# Comparing mutations in a minibinder against pyrimidine 5'-nucleotidase

The target is pyrimidine 5'-nucleotidase from Chloroflexota.

Target sequence: MNFNGHHPYQYILFDLDDTLYPEESGLMAAIGERITRYMVQIVGIPADDAPLRRRTYYQRYGTSLRGLMVDFNIEPEDFLAFVHNVNPADFFGPSPPLDFMLHELPLRKVIFTNADAPHSERVLNTLQVRAHFEQIFDAHTVNYITKPDPLAYHKVLAQLGVAGTSCIMVDDKPRNLIPAKDLGMTTILVGNNSGASAAIDYAVPTIFHVEAVIKNLLPVERL

Starting binder: LSRKDRDNLELLDFLLRYLRRVIRNGGESPEGRVLIAEILRDIRATIARLEESARRAARGEPPDD

Structure prediction before any mutation:
Amino acid sequence: MNFNGHHPYQYILFDLDDTLYPEESGLMAAIGERITRYMVQIVGIPADDAPLRRRTYYQRYGTSLRGLMVDFNIEPEDFLAFVHNVNPADFFGPSPPLDFMLHELPLRKVIFTNADAPHSERVLNTLQVRAHFEQIFDAHTVNYITKPDPLAYHKVLAQLGVAGTSCIMVDDKPRNLIPAKDLGMTTILVGNNSGASAAIDYAVPTIFHVEAVIKNLLPVERL
Amino acid sequence: LSRKDRDNLELLDFLLRYLRRVIRNGGESPEGRVLIAEILRDIRATIARLEESARRAARGEPPDD
């Protein structure tokens, strides 16, 4: 244990979509349209029913992927490839301020996403921040049992070889922070989501506010 | 300070540190000049929000949280 008693931190786990870039970019809205298209055109769900089914799957599983696997036994890789067939460069470009912020964080950084690795690589390369992340823990890593299922978090911690108390988790969804907090992670909510929860240690309006939170968690540097 | 004031002060600090880095590392290039202009617009917007908060407080209005 270091001299603060609270600095065993080794890793920051970053959510990708709507976290490293803002929801207002429109990328996740475009992906959402493709989810509806997949439901209607590939699965055969009536178009009038698709919006309600998307909401129901989100409420029950946190993702449409998991609901479609359970109800229609779809191939998750085919679903993920279909819905992520968008070009992130149509929605945002390089983010020099994000690159600067990530450089200032003195912890190891990984991606923990419900998306797949090909999408994650495209987003990170479009933002020009890929080099900051040692590893991408995607839906395949967790055998498509994704956030907020506690199994996803256990699998990521096992692969990192650390306890949750060594991790900071950054996500835009309050419900994704609940299992992280249960495992002892320090939790940071990014965005304008206003859900109060004991599982959220810190809430900030943008990704650029995360640095200040993390600096306050770390020991004072010797100078 | 309101929560919004604290958030805006933290963002301003970040933008100023970022501006210093860009100036040090190539602010004379065309790409650097574009980036400086973008950072300065964001700083101006952040300051404007802090100024509005100060004007509301001077009028006795509650924080805009």

Every structure and effect reported here comes from a computer prediction of the interface, and none has been measured.

## L11I and F14L

The first candidate changes two residues in binder helix 1. L11 rests on the target's H209, while F14 sits among the target's P97, F100, M101 and F208.

Predicted affinity falls sharply, and the starting design remains the running best. The candidate cannot be placed on the target with confidence. Leucine may fill the hydrophobic patch less fully than a phenyl ring, and isoleucine, branched next to the backbone, suits a helix less well than leucine, but the two effects cannot be separated.

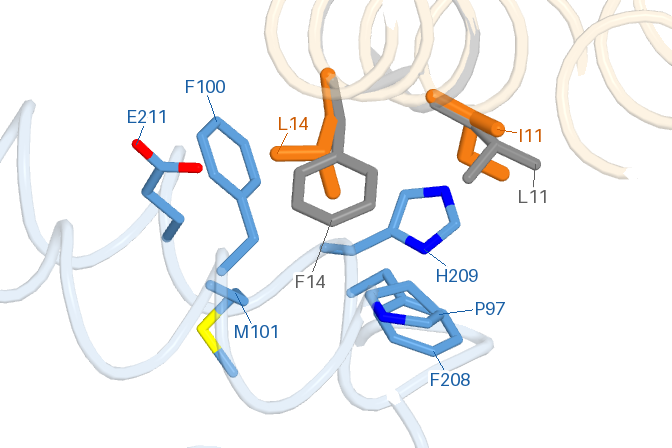
L11I and F14L, overlaid on the earlier design's pose near target P97, F100, M101, F208 and H209, with old side chains gray, new ones orange and target residues blue. Here and below, any dashes link polar atoms that lie close in one sampled model; the text follows the consensus of the predictions, so the two can differ.

## R21L

In helix 1, the binder's R21 lies against target F100 and forms a salt bridge with target E104.

With leucine here, the candidate ranks worse and is set aside. No reliable binding pose emerges, so the cause is uncertain. Leucine cannot keep the salt bridge, and its shape may offer nothing beside F100 to compensate.

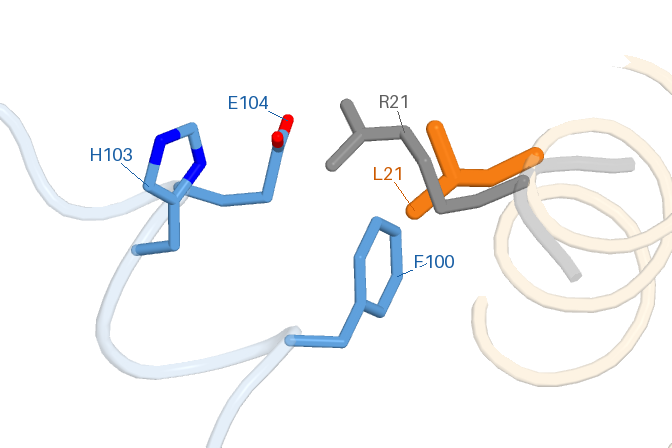
R21L beside target F100, H103 and E104.

## D7V and L35R

These mutations involve both helices. Binder D7, in helix 1, touches target P205 and makes a backbone hydrogen bond with target H209. Binder L35, in helix 2, leans on target P96.

The pair comes out far behind in the prediction and is dropped. Its placement is too uncertain to show new contacts. Valine may be a poor substitute for the small, charged aspartate, or arginine may be unwelcome against a nonpolar proline ring, or both.

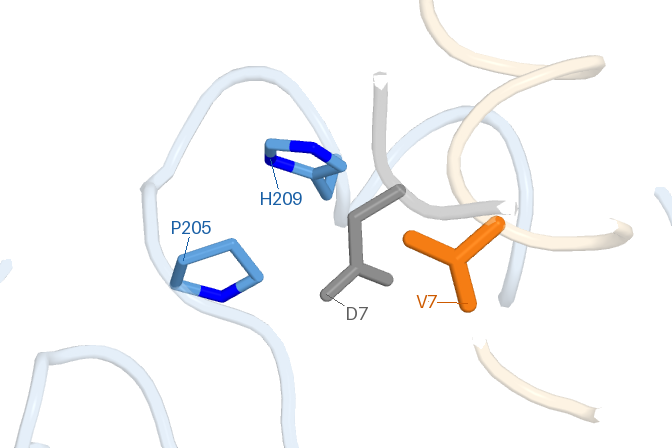
D7V with target P205 and H209.

## D7T

This candidate changes only binder D7, the neighbour of target P205 and H209.

Threonine is expected to hurt, so aspartate stays. The prediction settles on no dependable arrangement of the two chains. Since threonine is also small and polar, the result suggests that aspartate's charge or shape matters.

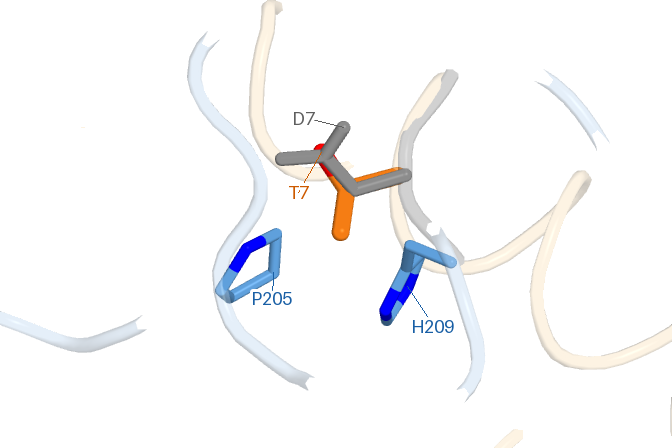
D7T with target P205 and H209.

## R21H

Histidine now replaces binder R21, which contacts target F100 and pairs with target E104.

The candidate comes out ahead in the prediction, and R21H enters the running best. H21 keeps the contact with F100 and gives up the salt bridge, so that charge pair appears dispensable. A flat, compact ring plausibly suits the aromatic F100 better than a long, flexible arginine does.

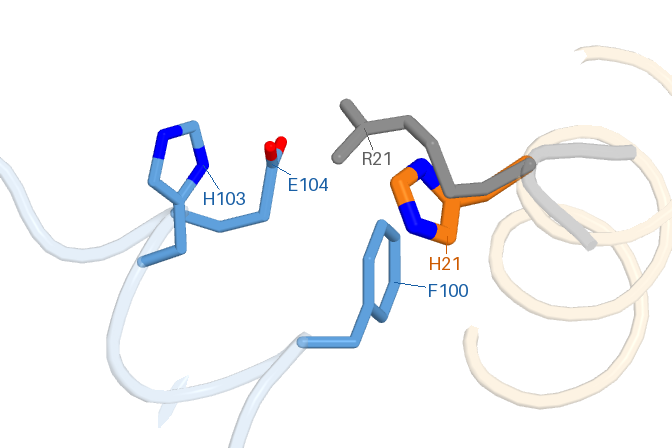
R21H beside target F100, H103 and E104.

## D7T and Y18R

Here the change at binder D7, next to target P205 and H209, is combined with another in helix 1. Binder Y18 covers target P96, P97 and F100.

This candidate ranks far worse than the running best, and neither mutation is kept. It yields no trustworthy pose. Swapping an aromatic ring for a charge on that nonpolar surface is probably costly, but D7T is unfavorable on its own, so the share due to Y18R is unknown.

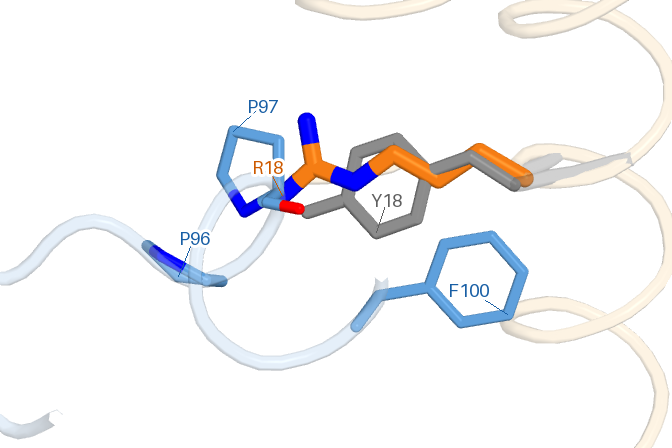
Y18R, overlaid on the earlier design's pose, with target P96, P97 and F100.

## E10V

The binder's E10, in helix 1, only grazes target H209 and A212.

With valine, predicted affinity rises, and E10V joins R21H in the running best. V10 packs against H209. A short nonpolar side chain probably offers the histidine ring a steadier surface than a mobile glutamate, which prefers to stay in water.

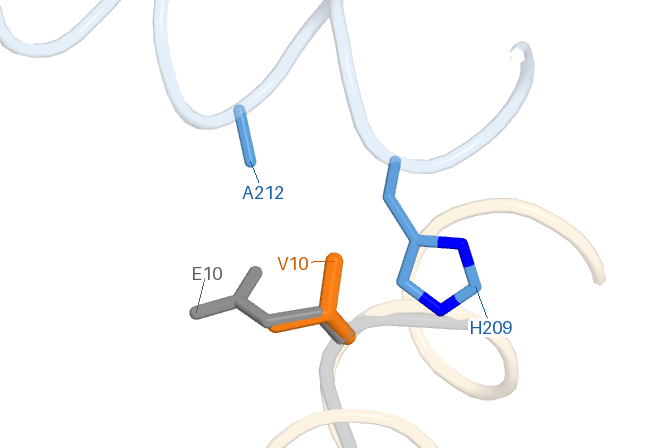
E10V near target H209 and A212.

## H21L

Leucine is tried again at binder position 21, this time replacing the histidine that rests on target F100.

The mutation is expected to hurt badly, and H21 is retained. L21 still touches F100, so the contacts alone do not explain the loss. Taken with R21L, the result suggests that hydrophobicity is not enough here, and that histidine's flatness or polarity contributes.

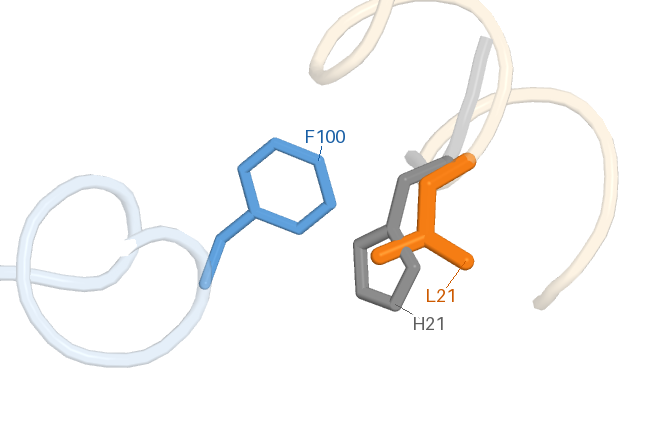
H21L against target F100.

## F14Y

This mutation adds a hydroxyl to binder F14, the ring surrounded by target P97, F100, M101 and F208.

Predicted affinity drops steeply, so phenylalanine stays. Y14 still meets F100, M101 and F208, and it hydrogen-bonds to the backbone of P97. That bond may not repay the cost of taking a hydroxyl out of water and fitting it into a snug nonpolar site. An added hydrogen bond need not improve a design.

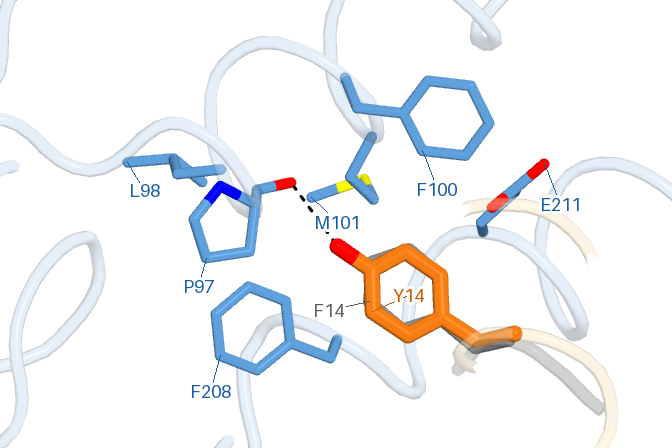
F14Y among target P97, F100, M101 and F208.

## L16F

Binder L16 belongs to helix 1 but has no consistent contact with the target.

The phenylalanine candidate ranks about level with the running best and is not adopted. F16 finds no lasting partner either, which probably explains why the extra bulk makes little difference.

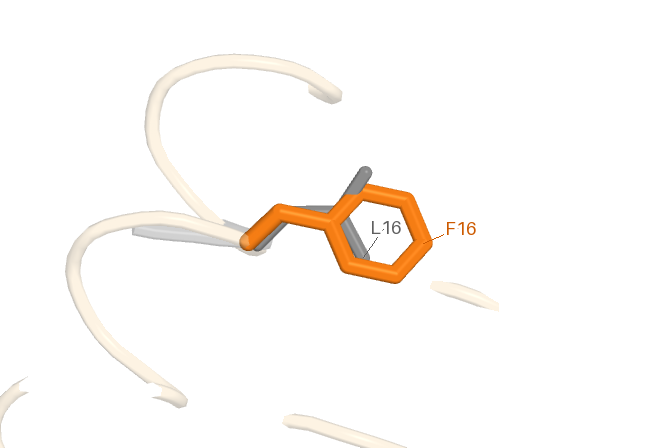
L16F, with no target residue close enough to draw.

## D7I

Isoleucine takes the place of binder D7, which touches target P205 and has a backbone hydrogen bond with target H209.

The candidate lands far behind in the prediction and is discarded. I7 preserves both interactions and adds packing against H209, so the contacts do not account for the result. Valine, threonine and isoleucine all remove a negative charge and put a branch next to the helix backbone. Either feature could explain why this position fares better with aspartate.

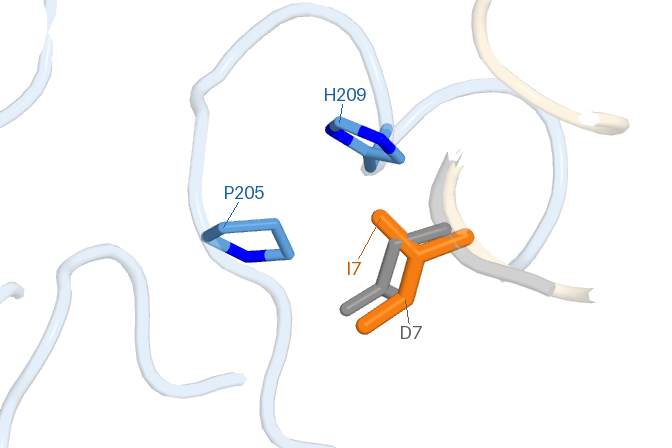
D7I with target P205 and H209.

## L11P

Proline replaces binder L11, which sits within helix 1 against target H209.

The design ranks much worse, and leucine is kept. P11 still contacts H209, so the likely trouble lies in the backbone: proline lacks the amide hydrogen needed for a helical hydrogen bond and may distort the helix that carries most of the interface.

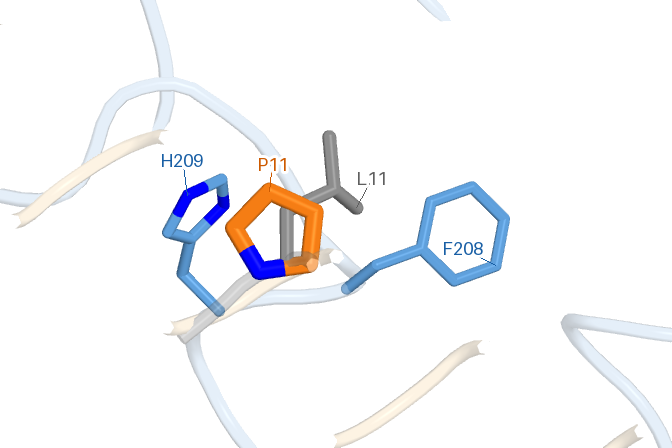
L11P near target F208 and H209.

## E31K

This mutation reverses the charge of binder E31, a helix 2 residue with no stable partner on the target.

Predicted affinity is essentially unchanged, and the running best keeps glutamate. K31 does not engage the target either, suggesting that the sign of this charge matters little to the interface.

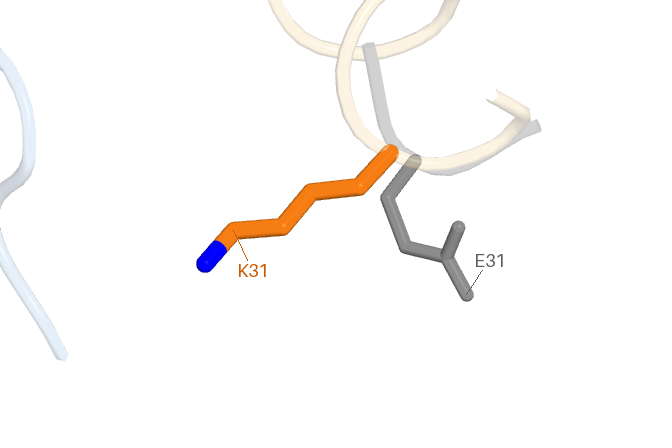
E31K, with no target residue near enough to show.

## R33Q and I39A

Binder R33 and I39 both lie in helix 2, and neither maintains contact with the target. One mutation removes a positive charge, while the other trims a hydrophobic side chain.

Together they are expected to help, and both pass into the running best. Neither Q33 nor A39 gains a steady contact, so the interface offers no direct explanation. An effect on how the binder's helices settle together is possible, but neither mutation can be credited alone.

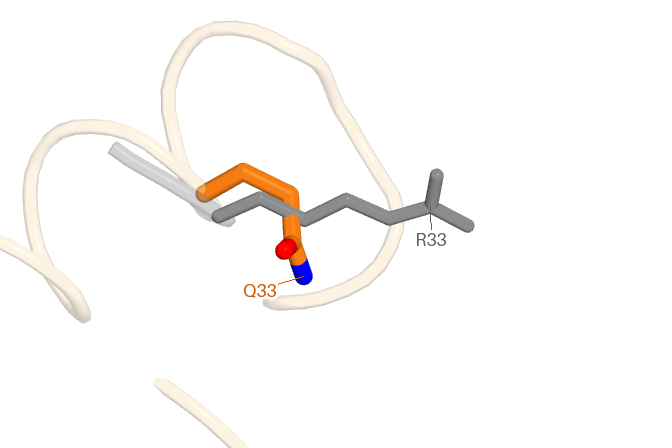
R33Q, with no target residue within drawing range.

## V10I and H21Y

This candidate enlarges two helix 1 residues: binder V10, which meets target H209, and binder H21, which meets target F100.

The prediction puts it roughly even with the running best, so V10 and H21 remain. I10 and Y21 keep the same respective partners. This fits a preference for a nonpolar side chain at 10 and a polar aromatic ring at 21, although opposing effects could be cancelling.

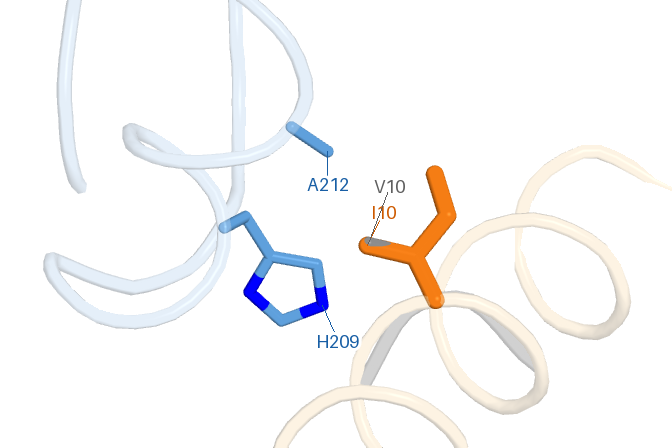
V10I near target H209 and A212.

## The resulting design

The overall best carries E10V, R21H, R33Q and I39A. It ranks far better than the starting design, and its interface is predicted with confidence.

Final binder: LSRKDRDNLVLLDFLLRYLRHVIRNGGESPEGQVLIAEALRDIRATIARLEESARRAARGEPPDD

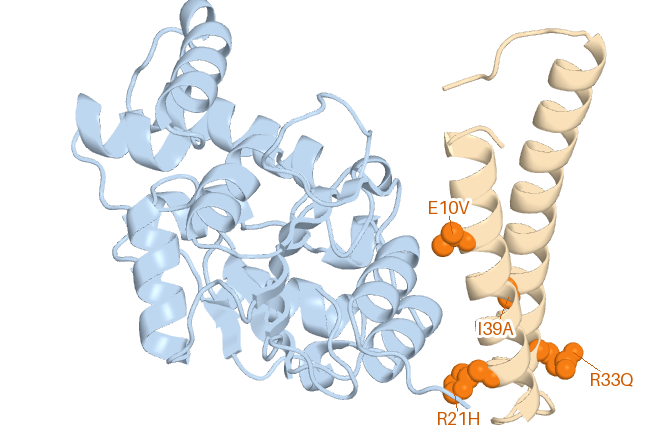
The whole final complex, with the target pale blue, the binder pale orange and the side chains that differ from the start as orange spheres.

## What this target wants from a binder

The predictions favor a helix that lays aromatic rings on the target's nonpolar surface. Binder F14 sits among target P97, F100, M101 and F208, and is strongly preferred to tyrosine. Binder Y18 covers target P96, P97 and F100, while L35 reaches P96 from binder helix 2. The case for keeping these two rests on their contacts and on paired mutations. At binder position 21, histidine is favored over arginine and leucine, and tyrosine appears tolerated. Binder R17 also touches F100 and forms a salt bridge with target E211, close to the like charge of target K215, but no candidate tests it.

Around target H209, the favored binder residues are aspartate at 7, a compact nonpolar side chain such as valine at 10, and leucine at 11. Away from the target, binder Q33 and A39 are favored as a pair.

The predictions argue against threonine or isoleucine at binder position 7, proline at 11, a hydroxyl on the ring at 14 and leucine at 21. Valine at 7, isoleucine at 11, leucine at 14 and arginine at 18 or 35 are also suspect, though each appears only alongside another mutation.